The surface this binder covers is a stretch of β-strands and neighbouring loops on a DUF6265 domain-containing protein from Bacteroidota. The binder is a 117-residue nanobody with three variable loops, CDR1, CDR2 and CDR3. All structures and effects on binding described here are computed predictions, not measurements.

Target sequence: MMKSRIPLAMLVWATACSAPTPPPRTDPAPELPAVADPLALHRGLLGDWVDRSSPRFTCFEHWSAQGDSMLNGFGYVLAKNDTVFVENLRIEAINGAVVYSARINSQNGGQWVPFTALPGGPDSLVYENPGHDFPQCITYVRDSTGGWEVTTTGNENGTERLERFHFVRL

Starting nanobody: QVQLVESGGGLVQAGGSLRLSCAASGIISKRYIMAWYRQDPGKQRALVARIYIDGSTKYDDSVKGRFTISRDNAKNTVHLQMNSLKPEDTAVYYCNADGLRSDEEYWGQGTQVTVSS

Predicted starting complex, target first:
Amino acid sequence: MMKSRIPLAMLVWATACSAPTPPPRTDPAPELPAVADPLALHRGLLGDWVDRSSPRFTCFEHWSAQGDSMLNGFGYVLAKNDTVFVENLRIEAINGAVVYSARINSQNGGQWVPFTALPGGPDSLVYENPGHDFPQCITYVRDSTGGWEVTTTGNENGTERLERFHFVRL
Amino acid sequence: QVQLVESGGGLVQAGGSLRLSCAASGIISKRYIMAWYRQDPGKQRALVARIYIDGSTKYDDSVKGRFTISRDNAKNTVHLQMNSLKPEDTAVYYCNADGLRSDEEYWGQGTQVTVSS
């Protein structure tokens, strides 16, 4: 787990959608279903998560299952005595791919922005949209406490940007 | 590193209008919260208007209906349209940019607004 201490410049732009290797698990790996669950690797996201690592804001993220083919979520940020950001989230199995979608009412015409899941494992989830203005890459990496280190990365109008979240289970 | 530069302040008669502008020397991400604050002599800075990441706005009660905050991400600017100005609006006005999730906050140098009776 070469975490937040890795210099940003070393990883920023040639490997924007590559996730750090998660720490080894100490419990036996769960037995995955043989074939039928296209979302199995993503179900570690289910539940309620909070990031209180900053004195200036608190982030929340929620995920719940909707049948076998979709996860529904939302995220929000509290800061400056207000709710300053709300985002609707969705993970779906579509045509043999897994698609993570996000929607912010006042951005992108209120449209869902899709990110295609890259191959990975239950502890390292990577979603990309190279055509989006920011972010182009969203990663969820499981930490040793069972929480998620989440990053959003990309190039915004010629400037490399990164946002980090340190989610723990509520 | 972002530097913020305010302009558009000055002396104006009560009932008049001014348009404050804030230009960033670097690219301000559309994911920053932008705001205008004011500072009266001997007092702390106070929020006047804020525009959030999702485009929603918040105003101090004393300026609602008279002031409008807006942003132009293409021009990397934020504005405060100040209408129906009152002598009580006299203050130094500061632009603020807050990255929140990137843990960055920037302030401009301030611009004086003086409203004469």
């Amino acid at each position: 787990m070469m975490k937040s201490r890795i210099p940003l410049a070393m990883l920023v732009w040639a490997t924007a959608c590559s996730a750090p290797t998660p720490p080894p698990r100490t419990d036996p790996a769960p037995e995955l279903p043989a074939v039928a669950d296209p979302l199995a690797l993503h179900r570690g996201l289910l539940g309620d998560w909070v990031d209180r690592s900053s004195p200036r804001f608190t982030c929340f993220e929620h995920w719940s299952a909707q049948g076998d083919s979709m996860l529904n979520g939302f995220g929000y940020v509290l800061a400056k005595n207000d709710t300053v950001f709300v985002e609707n989230l969705r993970i779906e199995a579509i045509n043999g791919a897994v698609v993570y979608s996000a929607r912010i009412n006042s951005q992108n015409g209120g449209q869902w922005v899709p990110f295609t899941a890259l191959p990975g494992g239950p502890d390292s989830l990577v979603y990309e949209n190279p055509g989006h203005d920011f972010p182009q890459c969203i990663t969820y990496v499981r930490d040793s406490t069972g929480g998620w280190e989440v990053t959003t990365t990309g190039n915004e109008n010629g400037t490399e940007r990164l946002e980090r979240f340190h989610f723990v289970r509520l | 590193q972002v530097q913020l530069v305010e302009s558009g302040g000055g002396l104006v008669q009560a009932g008049g209008s001014l348009r404050l502008s804030c230009a960033a020397s670097g690219i301000i991400s559309k994911r920053y919260i932008m705001a205008w604050y004011r500072q009266d002599p001997g007092k702390q800075r106070a929020l006047v208007a804020r525009i959030y990441i999702d485009g929603s706005t918040k105003y101090d009660d004393s300026v609602k209906g008279r002031f409008t905050i807006s942003r132009d991400n293409a021009k990397n600017t934020v504005h405060l349209q100040m209408n129906s100005l009152k002598p009580e609006d006299t203050a130094v006005y500061y632009c603020n940019a807050d990255g929140l999730r990137s843990d960055e906050e920037y302030w401009g140098q301030g611009t004086q607004v003086t409203v004469s009776s």

Residues are numbered sequentially along each chain, not by an antibody scheme. Each step mutates the parent sequence, meaning the best design so far. The starting nanobody has no reliable placement on the target, so its residues begin without assignable contacts.

Step 1 tries K30→H in CDR1, replacing a long, positive lysine with a shorter, mostly neutral ring. Predicted binding drops. The nanobody still has no dependable pose, so contacts cannot tell us why.

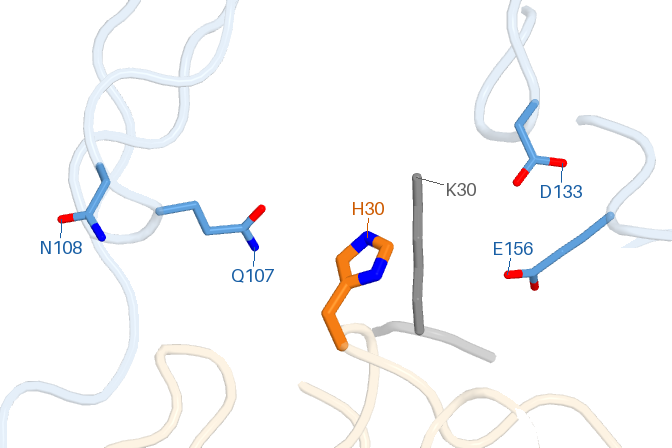
K30→H near the target's Q107, N108, D133 and E156, with the old side chain gray, the new one orange and target residues blue. Dashes in these pictures mark polar contacts in a single prediction; the text follows the consensus of the predictions, so the two can differ.

Step 2 makes I33→E, also in CDR1, where the isoleucine has no known partner. The model puts this behind the parent sequence. Placement stays uncertain, though glutamate is generally costly to bury where a hydrophobic side chain would fit.

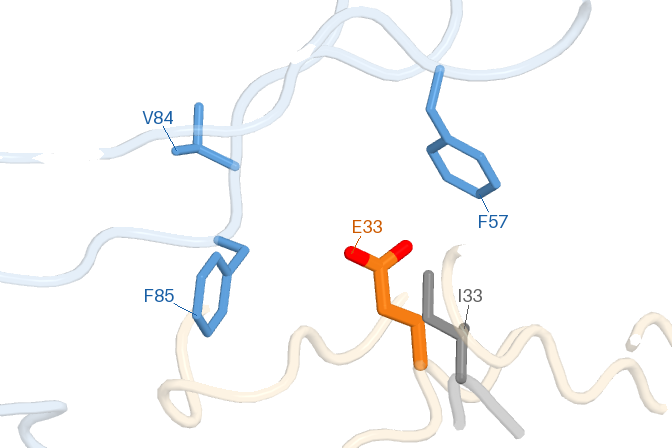
I33→E with the target's F57, V84 and F85.

Step 3 pairs S29→R with I33→V, adding a charge to CDR1 and trimming a hydrophobic side chain. In predicted binding, the pair is a setback. No clear interface emerges, and the two effects cannot be separated.

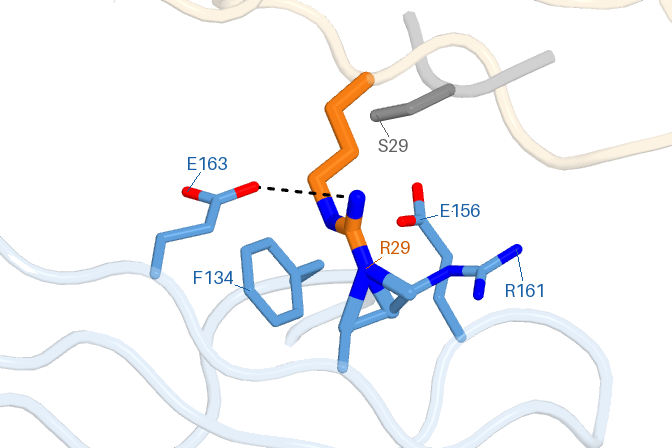
S29→R with the target's F134, E156, R161 and E163.

Step 4 moves to CDR2 with D54→N, which keeps the aspartate's shape but removes its charge. Binding falls, according to the model. The pose remains unresolved, so neutralizing this position is not enough to settle it.

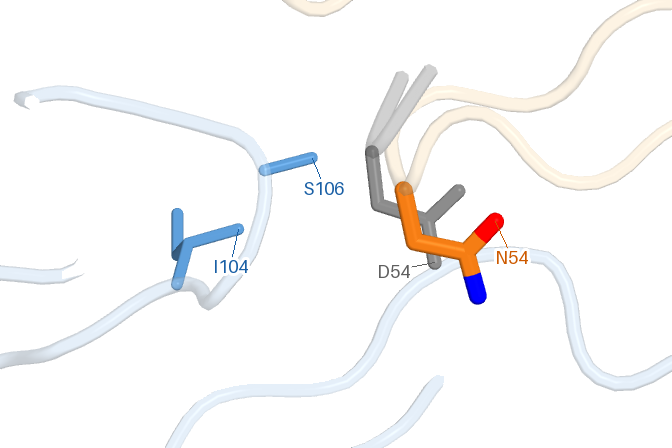
D54→N with the target's I104 and S106.

Step 5 reverses the same charge with D54→R. This is a predicted regression from the parent sequence, again without trustworthy contacts. Since asparagine also loses ground, an unwanted negative charge at 54 is unlikely to be the whole difficulty.

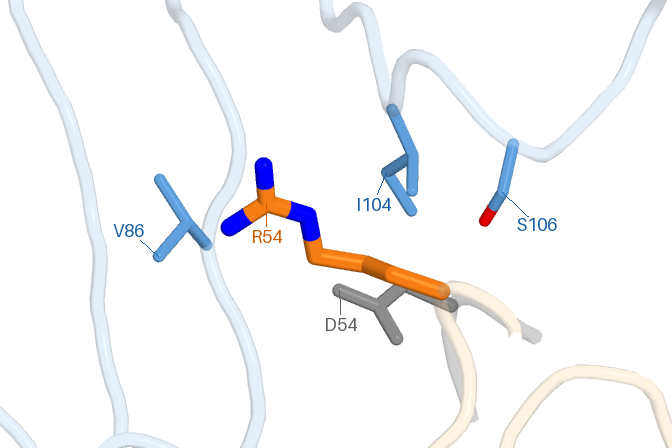
D54→R with the target's V86, I104 and S106.

Step 6 introduces S102→P in CDR3, exchanging a small hydroxyl for a ring that constrains the backbone. For modelled binding, it is a step backward. The nanobody finds no convincing position, leaving the cause open.

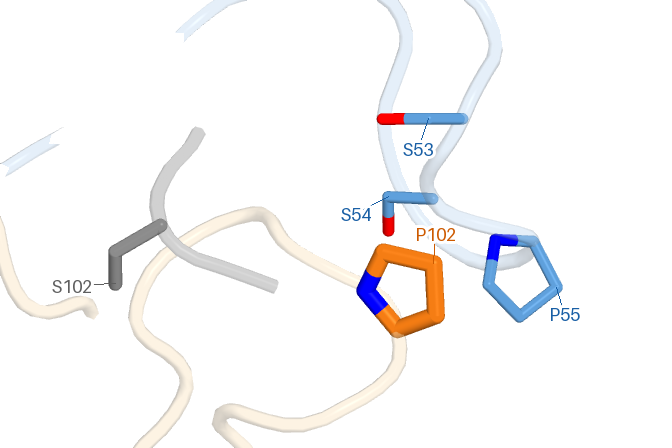
S102→P near the target's S53, S54 and P55, with the old binder laid onto the new pose.

Step 7 combines K58→S in CDR2 with L100→K in CDR3, removing one lysine and putting another in place of a leucine. Computed binding declines. Losing either the charge at 58 or the hydrophobic side chain at 100 could matter, but there are no dependable contacts to consult.

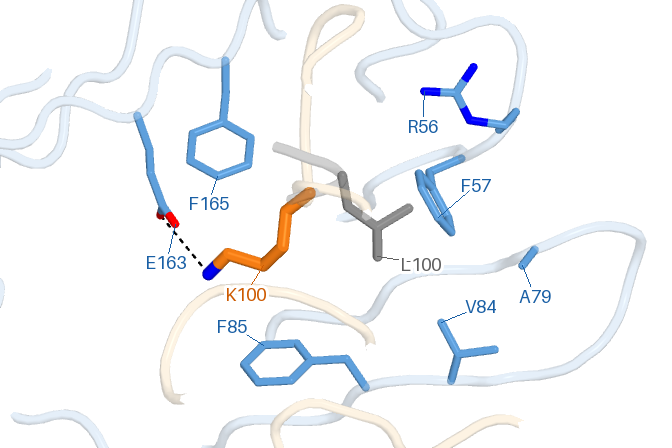
L100→K with the target's R56, F57, A79, V84, F85, E163 and F165.

Step 8 returns to the CDR3 serine with S102→I, a branched, hydrophobic replacement. The prediction places it below the parent sequence, with the pose still uncertain. Proline and isoleucine both remove the hydroxyl, which hints that it is useful.

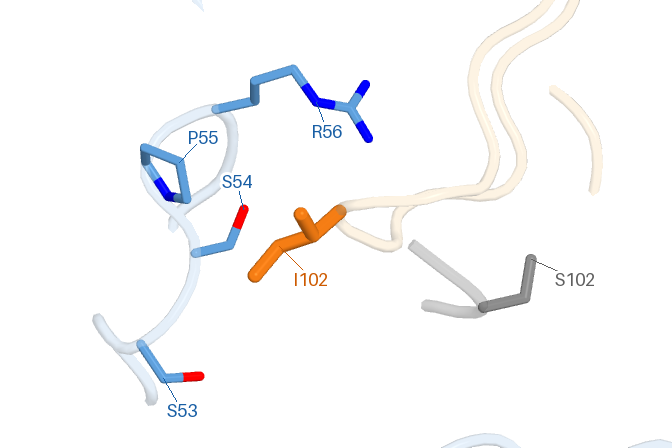
S102→I near the target's S53, S54, P55 and R56, with the old binder laid onto the new pose.

Step 9 makes I27→K in CDR1, where the isoleucine has no established contact. In the model, binding is neither a gain nor a loss. The lysine lies against the target's N157, apparently to little benefit, and the parent sequence stays unchanged.

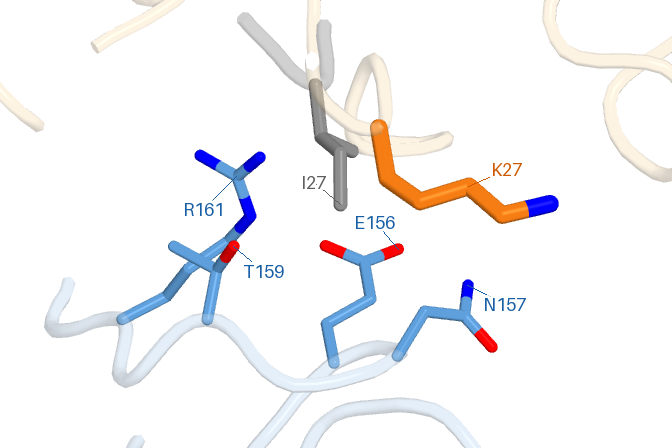
I27→K with the target's E156, N157, T159 and R161.

Step 10 tries D103→A, stripping a carboxylate from CDR3. Predicted binding weakens. The aspartate may have a useful charged partner, but neither design is placed well enough to show one.

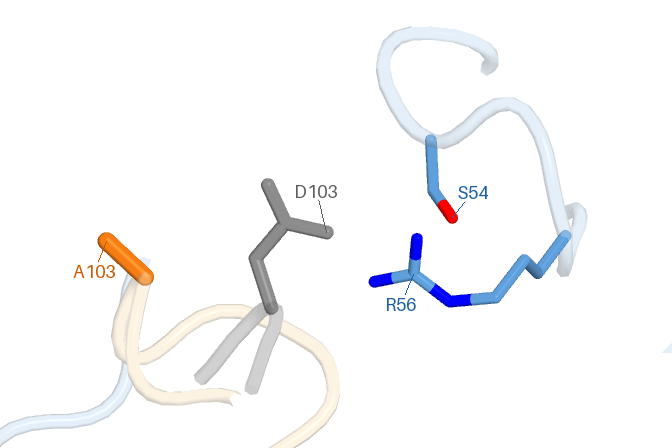
D103→A with the target's S54 and R56.

Step 11 makes R101→Y in CDR3, trading a positive side chain with no assignable contacts for an aromatic one. The model shows a large improvement, and this becomes the parent sequence. The nanobody now has a defined pose, with Y101 resting on the target's F57, V77, E163 and F165. The two phenylalanines and the valine form a hydrophobic patch, which probably accepts a ring more readily than a charged arginine, even with a glutamate nearby.

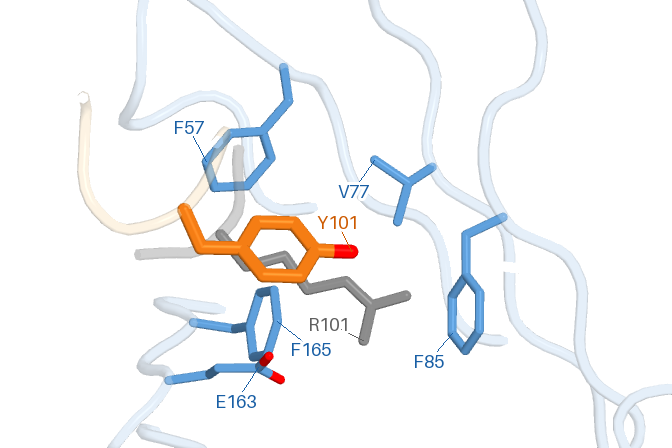
R101→Y with the target's F57, V77, F85, E163 and F165.

Step 12 combines D54→G with Y101→I. The binder's D54 lies against the target's F85, hydrogen-bonds to the backbone of V86 and uses its own backbone to bond to S106. Y101 occupies the patch just described. In predicted binding, the pair is an advance, and both mutations are carried forward.

The pose shifts. G54 keeps the S106 bond and pairs backbone to backbone with the target's V84, while I101 retains F57, E163 and F165 but leaves V77. The binder's I53 and L100 now pack against V84, and its K30 bonds to the target's N108, although I27 and S29 lose their contacts with the target's R161, and S29 also releases E156. Glycine may let CDR2 approach the target strand more closely, but the gain belongs to the pair.

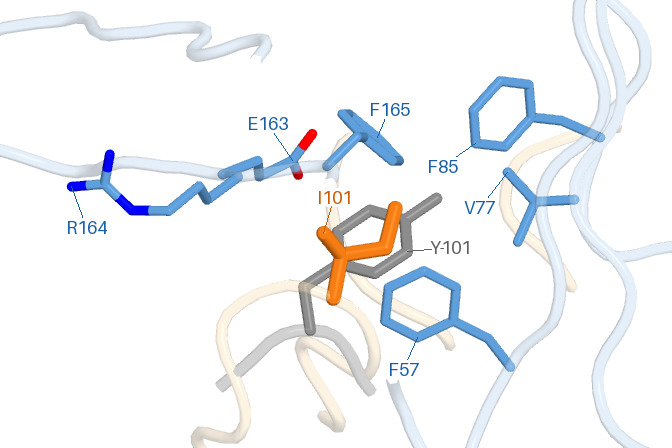
Y101→I with the target's F57, V77, F85, E163, R164 and F165.

Step 13 enlarges two CDR2 residues with I53→F and G54→L. Both old residues form backbone hydrogen bonds with the target's V84. I53 also packs against V84 and F85 and bonds through its backbone to Q107, as G54 does to S106. Modelled binding drops sharply.

F53 retains only F85, and L54 leans on the target's I104. Their backbone bonds disappear as the pose shifts. The binder's K30 loses Q107 and N108, and L100 loses V84, while I27 and S29 regain their earlier contacts. The added bulk probably pushes CDR2 off the strand, though either mutation could be responsible.

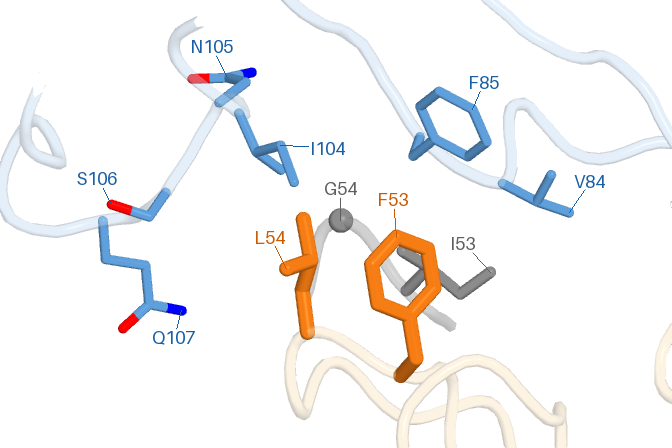
I53→F and G54→L with the target's V84, F85, I104, N105, S106 and Q107.

Step 14 makes S29→F in CDR1, at a serine that now has no persistent contact with the target. The result is a predicted improvement, and F29 joins the parent sequence. The phenylalanine makes no lasting contact either, but its neighbours change. The binder's I28 gains packing on the target's R161, and K30 gives up N108 to lie against F134 and bond to its backbone. The benefit therefore seems indirect, perhaps through the shape of CDR1.

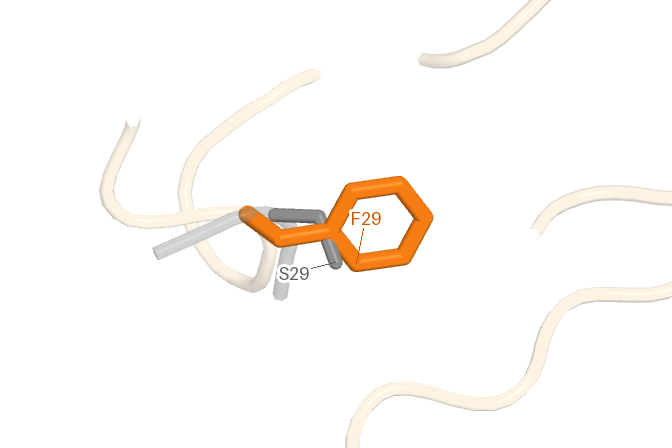
S29→F, with no target residue close enough to be drawn.

Step 15 pairs K30→G with I101→M. The binder's K30 forms a salt bridge with the target's D133, packs against Q107 and F134, and hydrogen-bonds to both. I101 sits on the target's F57, F85, E163 and F165. For computed binding, this is a major setback, and the reliable pose is lost. Glycine removes the lysine's charge and packing, while methionine is more flexible than isoleucine, so two anchors may be disturbed at once.

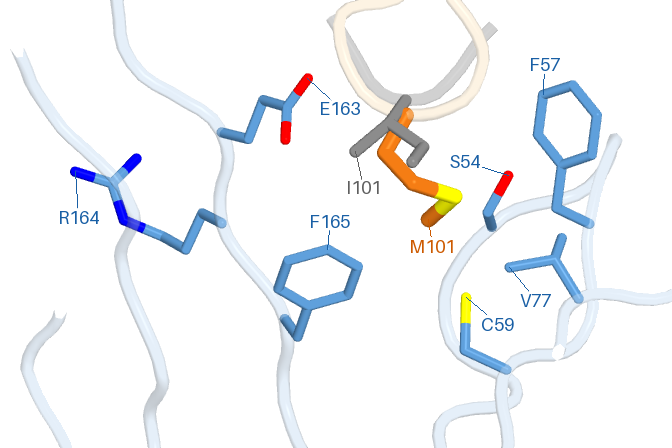
I101→M with the target's S54, F57, C59, V77, E163, R164 and F165.

Step 16 tries I27→Y with L100→M. The binder's I27 only grazes the target's T159, whereas L100 nestles among R56, F57, A79 and V84. Predicted binding falls steeply.

Y27 spreads across the target's D133, F134, G154, N155, E156, T159 and R161, bonding to the backbones of D133 and N155. M100 keeps F57 and gains F85 and a backbone bond to R56, but leaves A79 and V84. The binder's E104 gains a salt bridge with R161, while I28 loses its packing on E156 and K30 its packing on F134. The tyrosine may displace its neighbours, or methionine may fit less well than leucine. Either way, added contacts do not guarantee a better prediction.

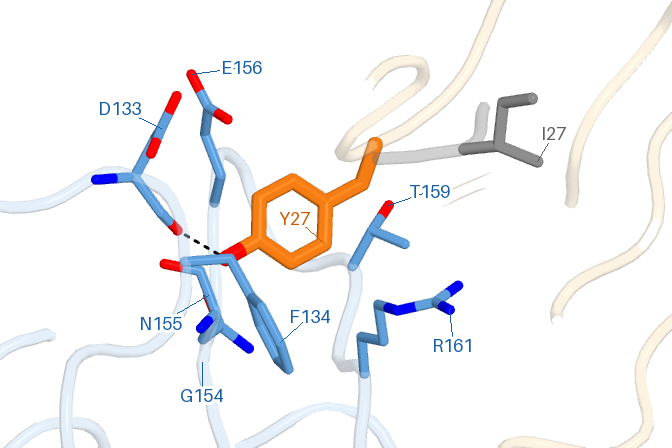
I27→Y with the target's D133, F134, G154, N155, E156, T159 and R161.

Step 17 makes two conservative mutations, Y32→F and I53→V. The binder's Y32 hydrogen-bonds to the target's R161, and I53 pairs with the V84 backbone while packing against V84 and F85. The model shows essentially no change, so the parent sequence is kept.

F32 packs against R161 instead, and V53 preserves the isoleucine's contacts while adding a backbone bond to Q107. The binder's E104 gains a salt bridge with R161 as R31 loses its backbone bond there. Similar shapes probably make these exchanges tolerable, although opposing effects could be cancelling.

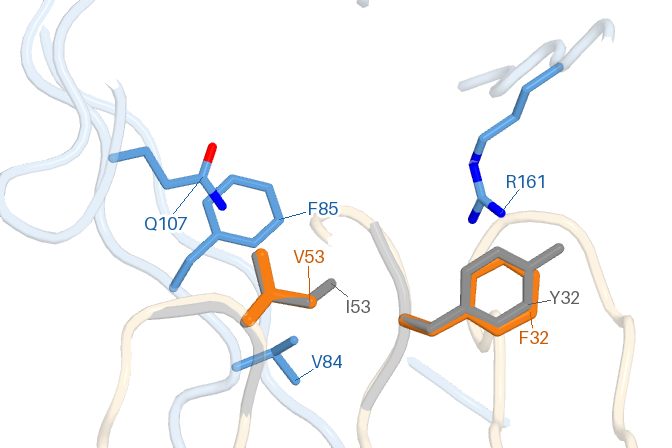
I53→V and Y32→F with the target's V84, F85, Q107 and R161.

Step 18 combines K30→S with Y52→K. The binder's K30 engages the target's Q107, D133 and F134, while Y52 hydrogen-bonds to D82 and packs against D82 and V84. In terms of predicted binding, this is a long step backward.

S30 keeps only the backbone bond to Q107. K52 touches V84 but forms no salt bridge with D82, despite their opposite charges, and the binder's S56 loses its bond to the target's T83 backbone. Serine is probably too short to replace lysine, and lysine lacks tyrosine's flat face, but their shares of the loss are unknown.

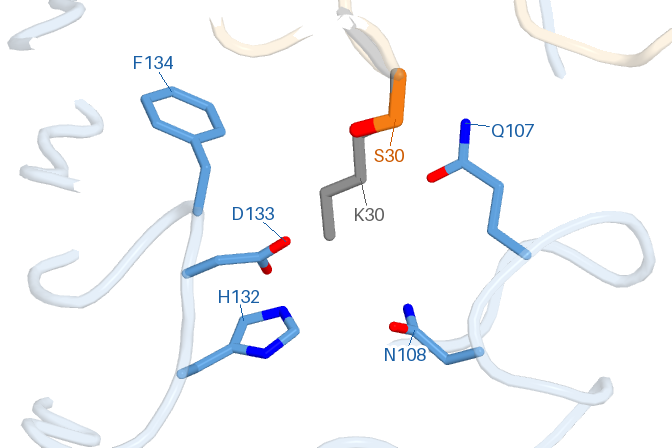
K30→S with the target's Q107, N108, H132, D133 and F134.

The best design overall comes from step 14. It carries S29→F, D54→G and R101→I, has a confidently modelled interface, and is predicted to bind far better than the starting nanobody.

Final nanobody: QVQLVESGGGLVQAGGSLRLSCAASGIIFKRYIMAWYRQDPGKQRALVARIYIGGSTKYDDSVKGRFTISRDNAKNTVHLQMNSLKPEDTAVYYCNADGLISDEEYWGQGTQVTVSS

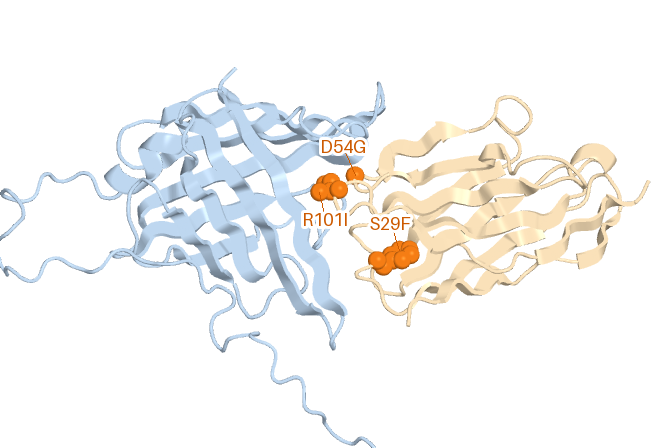
The final complex, with the target pale blue, the binder pale orange and the side chains that differ from the start shown as orange spheres.

Against this target, the predictions favor a hydrophobic anchor in CDR3. Binder position 101 suits tyrosine or isoleucine on the target's F57 and F165, and replacing arginine there gives the clearest single gain. Beside it, leucine at 100 covers the target's F57, A79 and V84. In CDR2, they favor a close backbone fit to the target's V84, with isoleucine or valine at 53, glycine at 54 and tyrosine at 52. In CDR1, they favor lysine at 30, reaching the target's D133 and F134, supported by phenylalanine at 29 and an aromatic residue at 32 against R161.

Polar contacts surround this core. The binder's D98 and D103 form salt bridges with the target's R56, its K58 with D82 and its R31 with E163, while its S102 hydrogen-bonds to R161. The predictions discourage removing the side-chain chemistry at 102 or 103, or placing glutamate at 33, where isoleucine packs on the target's V84. They also discourage bulk at 53 and 54, a shortened side chain at 30, replacing leucine at 100 and tyrosine at 27, although these last warnings rest on paired mutations whose individual effects remain uncertain.